Target: DUF2384 domain-containing protein, from Burkholderiales.

Target sequence: MRIFLSHVAGGGEVDPDAFTRIFRVDPADRISIIKSGVKPEAFGVIARHMDRTREQLGKTLGLSVTTIDRKQKAGENLSPEQSERVVAMAKLIGQVQAMVEESGDPEGFDAAHWLGRWLDEPLPALGGQRPADFMDTAEGRELVSRLLAMAQSGAYA

Starting binder, a minibinder of 86 residues: MPSSRKTSKERKAYINSLMLSIKFASLSLESTTDPDLKAYYKDLLDEYKSALKREVKDFLKNANEDELRFLRRYERFFRKFGIDYD

Predicted structure:
């Protein structure tokens, strides 16, 4: 159940399979992870791999960095609501990794870093707004996920 | 002794990143009628293509068999986007 986050502690490196795994697990398993709460360390690991500061990722996901830091020091898991936001970002990274795996040889590809850049691009489908500005709500995260999926399928051609 | 040279793995990762960026920038360019967004994505796409052309040319200078197989895998992509391959 906590397989995703057991690999992010202590090392600072994220196994690319961890993101793909959270994307591909059955929804019930993902819900179970969220309800149990993720370790606060996952937030910092994700931010680092996306080349975003903790402050930038906090703003993107609508999360208080101060609260995350406090819970990390106290050895507490994030709340289910906080965990859902962190898991949603991990899932989106896994979606991008899966896209590259499906299209060819993914050797060395860093989906977290690529997504960190793409989230700041002004999209026509968003009226020139950035995907990052939509990631603080569940509706917005679903929209961003759909935009990535539609682009991969070539539906716009 | 400086060790600033990229490994084969790092170069493949960068090529993969550029190809994904080109795909998304191209789709955005095709899907907008806003002149400001068209100009933005035209410039961005040109920048990504130029970077990919440079990286592929450099990769080919000393390519081993594994690296040539990697590039051949994306030959259709390179043709579609005008990336020189030889």
């Amino acid at each position: 159940m906590r397989i995703f986050l057991s690999h992010v502690a202590g090392g600072g490196e994220v196994d690319p399979d961890a993101f793909t795994r959270i994307f591909r697990v059955d929804p019930a398993d993902r819900i179970s992870i969220i309800k149990s709460g993720v370790k606060p360390e996952a937030f910092g690991v994700i931010a680092r791999h996306m080349d975003r500061t903790r402050e930038q990722l906090g703003k993107t996901l609508g999360l208080s960095v101060t609260t995350i830091d406090r819970k990390q020091k106290a050895g507490e898991n994030l709340s289910p609501e906080q965990s859902e936001r962190v898991v949603a970002m991990a899932k989106l990274i896994g979606q991008v990794q899966a896209m590259v795996e499906e299209s060819g040889d993914p050797e060395g590809f860093d989906a977290a870093h690529w997504l960190g850049r793409w989230l700041d691009e002004p999209l026509p489908a968003l009226g020139g707004q950035r995907p990052a500005d939509f990631m603080d709500t569940a509706e917005g995260r679903e929209l961003v996920s759909r935009l990535l999926a539609m682009a991969q399928s070539g539906a716009y051609a | 002794m400086p060790s600033s040279r990229k490994t084969s793995k790092e170069r493949k990762a960068y090529i993969n990143s550029l190809m994904l960026s080109i795909k998304f920038a191209s789709l955005s360019l095709e899907s907008t009628t806003d002149p400001d967004l068209k100009a933005y994505y035209k410039d961005l796409l040109d920048e990504y293509k130029s970077a990919l052309k440079r990286e592929v040319k450099d990769f080919l200078k000393n390519a081993n068999e594994d690296e040539l197989r990697f590039l051949r895998r994306y030959e259709r992509f390179f043709r579609k986007f005008g990336i020189d391959y030889d």

Every structure, contact and outcome below comes from computed structure prediction; none of the binding has been measured in an assay.

## Variant 1: N16S and L44W

This variant makes two mutations in the starting design, N16S on helix 1 and L44W on helix 2. The predicted effect is strongly negative, and the starting design remains the parent. In the parent, the side chain of N16 hydrogen-bonds to the backbone of D105 and packs against F109, both in a target loop. L44 makes only slight contact with the target's E121. In the variant, neither new residue is placed with confidence, so its contacts cannot be read. Serine is shorter than asparagine and may not reach D105 as well, but the two mutations are not separated, and either could be responsible.

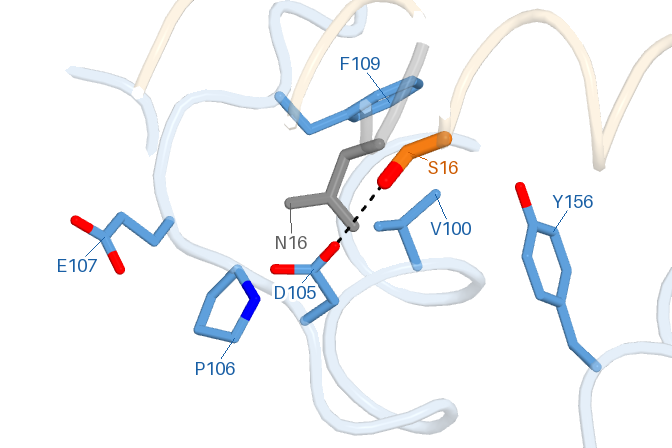
Close-up of N16S near the target's V100, D105, P106, E107, F109 and Y156, with the old side chain in gray, the new one in orange and the target's residues in blue. These views use one predicted model apiece and draw its polar contacts as dashes; the description keeps to bonds found in a majority of the models.

## Variant 2: S21W

Here the mutation is S21W, at the middle of helix 1. The model rates this variant more likely to bind than the parent, by a plain margin, and it becomes the new parent. S21 forms a hydrogen bond with the target's W114. W21 gives that up and packs on W114, R117 and W118, which lie on a target helix, and on E121 in the loop that follows. Nearby contacts shift too: K23 gains a hydrogen bond to S103 and F24 gains packing on L123, while L20 loses F109 and F24 loses M99 and W114. A likely reason for the gain is that a large aromatic side chain covers more of this tryptophan-rich surface than serine can.

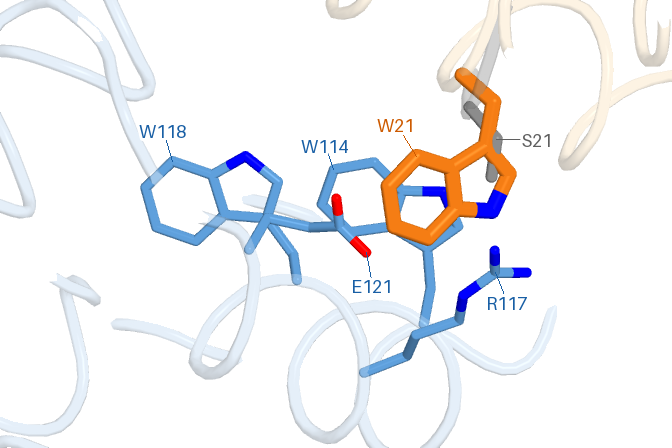
Close-up of S21W beside the target's W114, R117, W118 and E121.

## Variant 3: F24D and Y48K

Two mutations are combined: F24D on helix 1 and Y48K on helix 2. The model sees no real difference from the parent, which is kept. F24 packs on the target's W118, E121 and L123; D24 replaces that packing with a hydrogen bond to W118. Y48 hydrogen-bonds to R117, and K48 has no steady contact with the target. The hydrogen bond to K23 from S103 is lost as well. The new bond to W118 may partly make up for the lost packing, though the pairing hides what each mutation does alone.

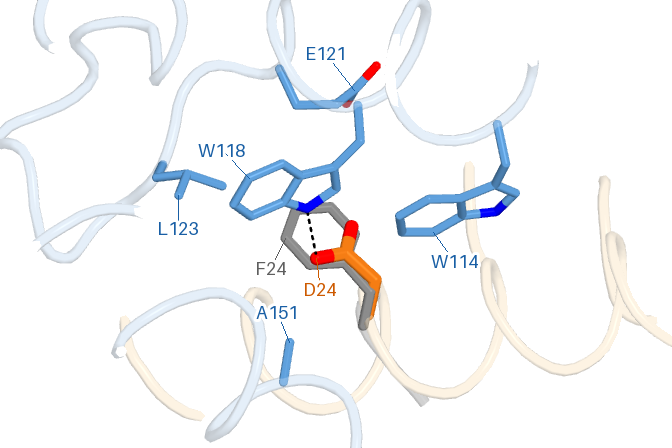
Close-up of F24D near the target's W114, W118, E121, L123 and A151.

## Variant 4: L44K

On helix 2, the mutation L44K is made alone. It is expected to enhance affinity, again by a plain margin, and the variant is carried forward as the parent. The contacts offer little explanation: L44 only grazes the target's E121, and K44 has no steady contact at all. One cautious inference is that a charged, polar side chain suits a position with so little target contact better than a greasy one does.

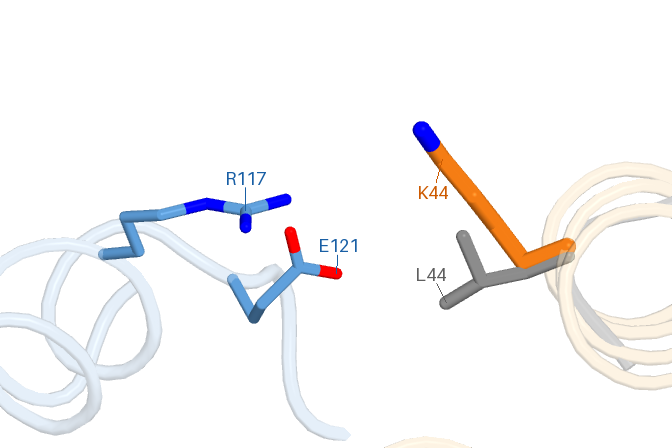
Close-up of L44K near the target's R117 and E121.

## Variant 5: F24M and L27A

This variant carries F24M and L27A, one turn apart on helix 1. The predicted effect is positive and plain in size, so both mutations enter the parent. F24 in the parent packs on the target's M99, W114, W118, L148 and A151; M24 keeps W114, W118 and A151. L27 packs on M150 and A151, and A27 keeps only A151. Elsewhere, the side chain of K80 on helix 3 gains a hydrogen bond to the backbone of G154. Direct packing therefore shrinks while the prediction improves, which the contacts do not explain. Nor can the gain be assigned to one mutation.

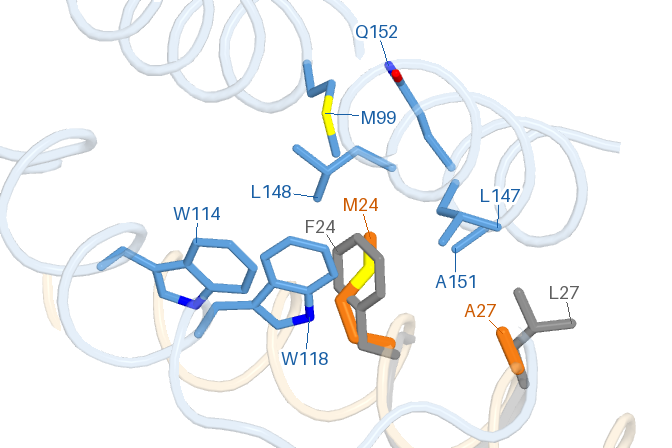
Close-up of F24M and L27A near the target's M99, W114, W118, L147, L148, A151 and Q152.

## Variant 6: W21S

The mutation W21S puts serine back at position 21, now alongside K44, M24 and A27. By the model, this variant is about as likely to bind as the parent, which stays unchanged. W21 packs on the target's W114, R117, W118 and E121, whereas S21 has a hydrogen bond with W114. K23 loses its packing on A155, and K80 its bond to G154. In this background, the polar contact with W114 may stand in for the broad aromatic packing, so the advantage of tryptophan seems to depend on its neighbors.

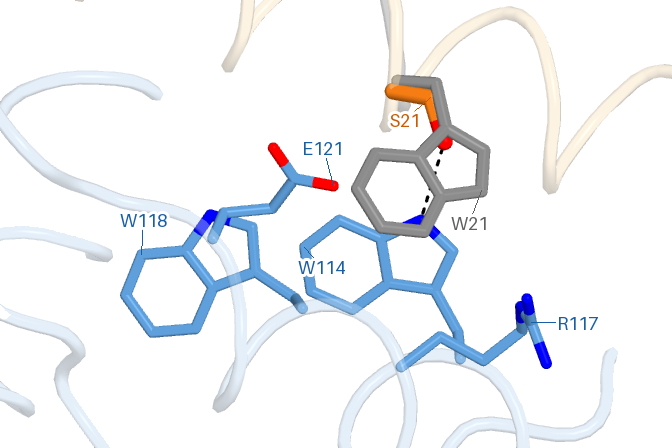
Close-up of W21S beside the target's W114, R117, W118 and E121.

## Variant 7: K9L

K9L changes a residue near the start of helix 1. It is expected to reduce affinity, and the parent is retained. The listed contacts at the position are the same before and after: both K9 and L9 pack on the target's E107 and G108. What changes is the charge. Lysine is positive and E107 negative, so losing that attraction is a plausible reason for the decline. The bond between K80 and G154 also disappears.

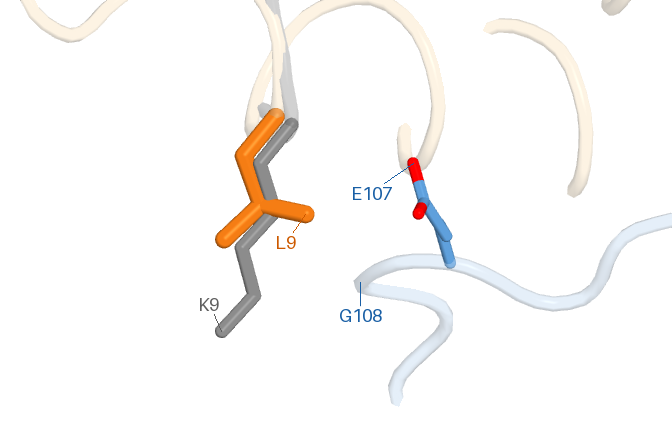
Close-up of K9L against the target's E107 and G108.

## Variant 8: K9L and K12A

K9L appears again, this time together with K12A, one turn further along helix 1. The predicted effect is negative and large; the parent does not change. L9 still packs on the target's E107 and G108. K12 both packs on E107 and forms a salt bridge with it, while A12 retains only packing. A backbone-to-backbone hydrogen bond between A13 and E107 appears, without rescuing the prediction. The binder now lacks two positive charges near an acidic residue, which fits a steeper fall than with K9L alone.

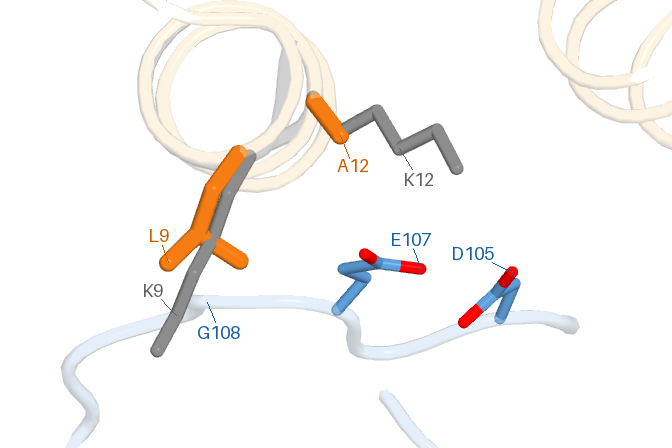
Close-up of K9L and K12A near the target's D105, E107 and G108.

## Variant 9: S31W and Y41L

S31W lies near the end of helix 1, and Y41L on helix 2. Together they make the binder less likely to bind, by the model, and the parent stands. S31 has only marginal contact with the target's P124, while W31 packs on P124, A125 and Y156. Y41 packs on P122 and hydrogen-bonds to its backbone; L41 packs on P124 instead. Leucine's side chain cannot form a hydrogen bond, which may outweigh the packing gained by W31, but the two mutations are not tested apart.

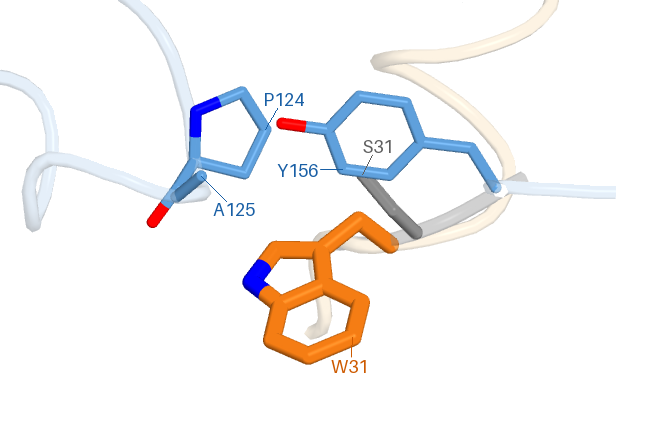
Close-up of S31W near the target's P124, A125 and Y156.

## Variant 10: W21L

Position 21 is changed once more, with W21L. The predicted effect is negative, and the parent is kept. W21 packs on the target's W114, R117, W118 and E121, but L21 reaches only W114. Two contacts appear elsewhere: a salt bridge from K12 to D105, and a hydrogen bond from the backbone of S17 to W114. Leucine has neither the broad aromatic surface of tryptophan nor serine's ability to hydrogen-bond, which may explain why it fares worse than both.

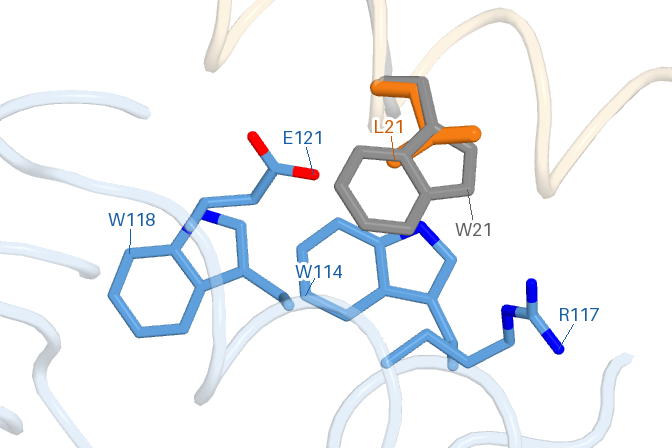
Close-up of W21L beside the target's W114, R117, W118 and E121.

## Variant 11: K80R

K80R exchanges one positive residue for another on helix 3. The model predicts essentially no change, and the parent is not replaced. The side chain of K80 hydrogen-bonds to the backbone of the target's G154; R80 loses that bond and packs on Y156. With the charge preserved and one contact traded for another, a neutral result is unsurprising.

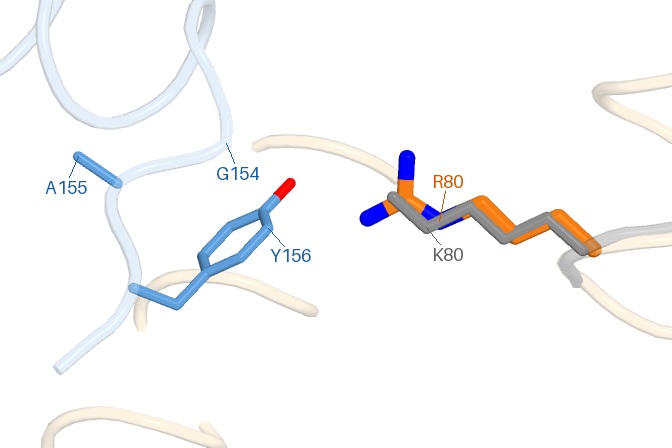
Close-up of K80R near the target's G154, A155 and Y156.

## Variant 12: Y41W

The mutation Y41W swaps one aromatic residue for another on helix 2. Its predicted effect is close to nil, leaving the parent in place. Y41 packs on the target's P122 and hydrogen-bonds to its backbone. W41 keeps both contacts and adds packing on E121 and P124, while L37 gains packing on G128. The bond from K80 to G154 is lost. Tryptophan probably serves here because it is also aromatic and able to hydrogen-bond, though its extra packing brings no predicted benefit.

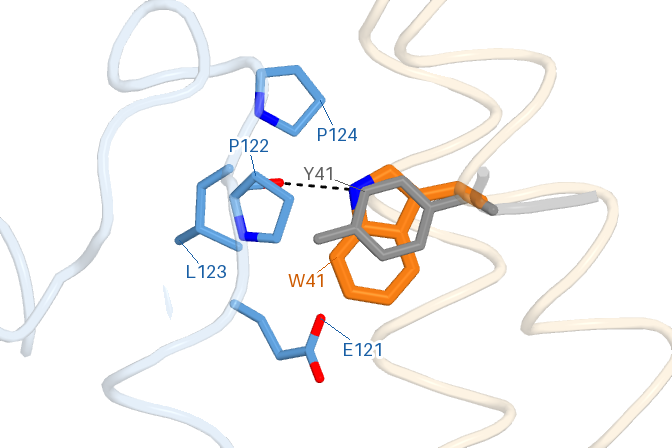
Close-up of Y41W along the target's E121, P122, L123 and P124.

## Variant 13: R73N

R73N removes a positive charge from helix 3. The variant is rated level with the parent, which is retained. R73 packs on the target's D105 and forms a salt bridge with it. N73 makes only faint contact with S103, G104, D105 and A157. The salt bridge therefore appears to add little to the prediction, perhaps because other binder residues, N16 and Y74, also hold D105.

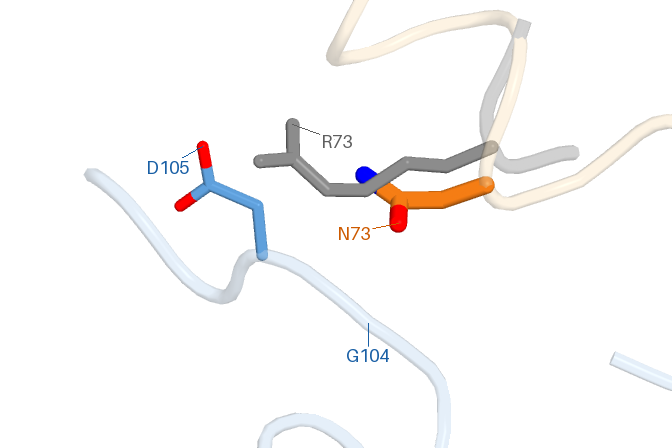
Close-up of R73N near the target's G104 and D105.

## Variant 14: K9M and L37E

K9M on helix 1 is paired with L37E on helix 2. Affinity is expected to fall sharply, and the parent remains. M9 still packs on the target's E107 and G108, but without lysine's charge. L37 packs on P122 and P124, whereas E37 only skims P124. Its neighbor Y40 loses packing on E121 and P122, while Y41 gains P124. A charged glutamate is a poor match for a proline-rich surface, a likely contributor, although the share of each mutation is unknown.

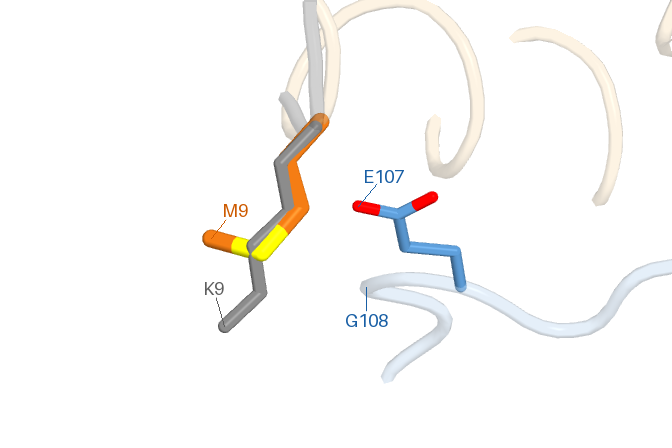
Close-up of K9M against the target's E107 and G108.

## Variant 15: A13Q

A13Q places a longer, polar side chain on helix 1. The model rates the variant much less likely to bind, and the parent is unchanged. A13 packs on the target's G108. Q13 does too, and its side chain adds a hydrogen bond to the backbone of G108. The contacts at the position thus look richer, not poorer. The best inference is one of size: glutamine may need more room than this close approach to the loop allows.

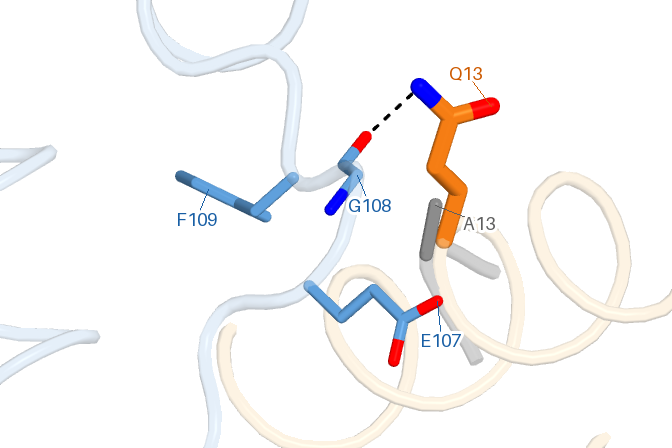
Close-up of A13Q near the target's E107, G108 and F109.

## Variant 16: Y41R

Y41R puts a positive charge at position 41. The predicted effect is strongly negative, so the parent is kept. Y41's packing on the target's P122 and its hydrogen bond to the P122 backbone both vanish, and R41 packs on P124 instead. L37 loses its packing on P122 and P124, and K23 loses A155, while A27 gains Y156. Arginine lacks the aromatic ring shared by tyrosine and tryptophan, the two residues that fare well here.

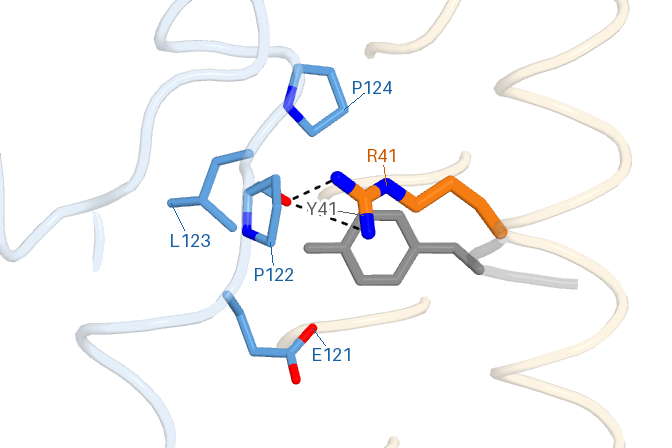
Close-up of Y41R along the target's E121, P122, L123 and P124.

## The best design

The overall best design is the parent that stands after variant 5, carrying S21W, F24M, L27A and L44K. It is predicted to be far more likely to bind than the starting design.

Best design: MPSSRKTSKERKAYINSLMLWIKMASASLESTTDPDLKAYYKDKLDEYKSALKREVKDFLKNANEDELRFLRRYERFFRKFGIDYD

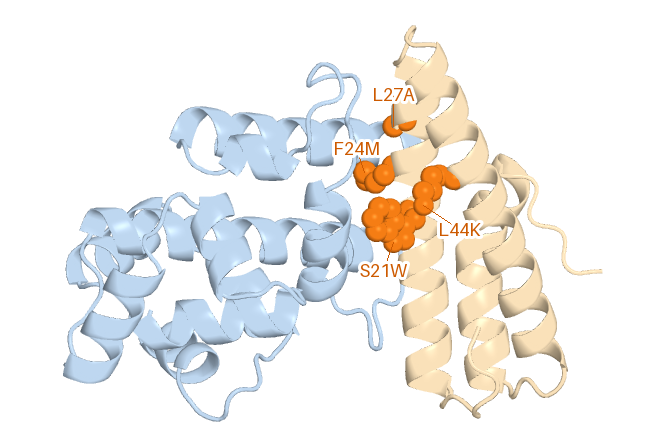
The whole complex of the best design, with the target in pale blue, the binder in pale orange and the side chains that differ from the start as orange spheres.

## What this target wants from a binder

The predictions favor a helix 1 that is positive at its start, where it meets the target's E107. Lysine suits position 9, and K12 probably matters too, since adding K12A to K9L deepens the loss. Position 13, against G108, favors a small alanine over glutamine. N16 contacts D105 and F109, but its importance is unproven because N16S is tested only with L44W.

Around W114 and W118, position 21 favors tryptophan or, in the later background, serine; leucine does worse. Methionine at 24 and alanine at 27 are favored as a pair, with their separate effects unknown. Position 24 may not need to be greasy, since F24D with Y48K is neutral in an earlier background.

On helix 2, position 41 favors an aromatic residue that can hydrogen-bond to the backbone of P122. Arginine there is best avoided, and leucine looks doubtful. L37 suits the prolines P122 and P124, and glutamate is a risk, though it is tested only alongside K9M. Lysine is favored over leucine at position 44, for reasons the contacts leave open.

Helix 3 appears more forgiving: R73N and K80R each leave the prediction about level. More contacts are not a reliable guide either, as A13Q gains a hydrogen bond and fares much worse, while F24M with L27A loses packing and fares better.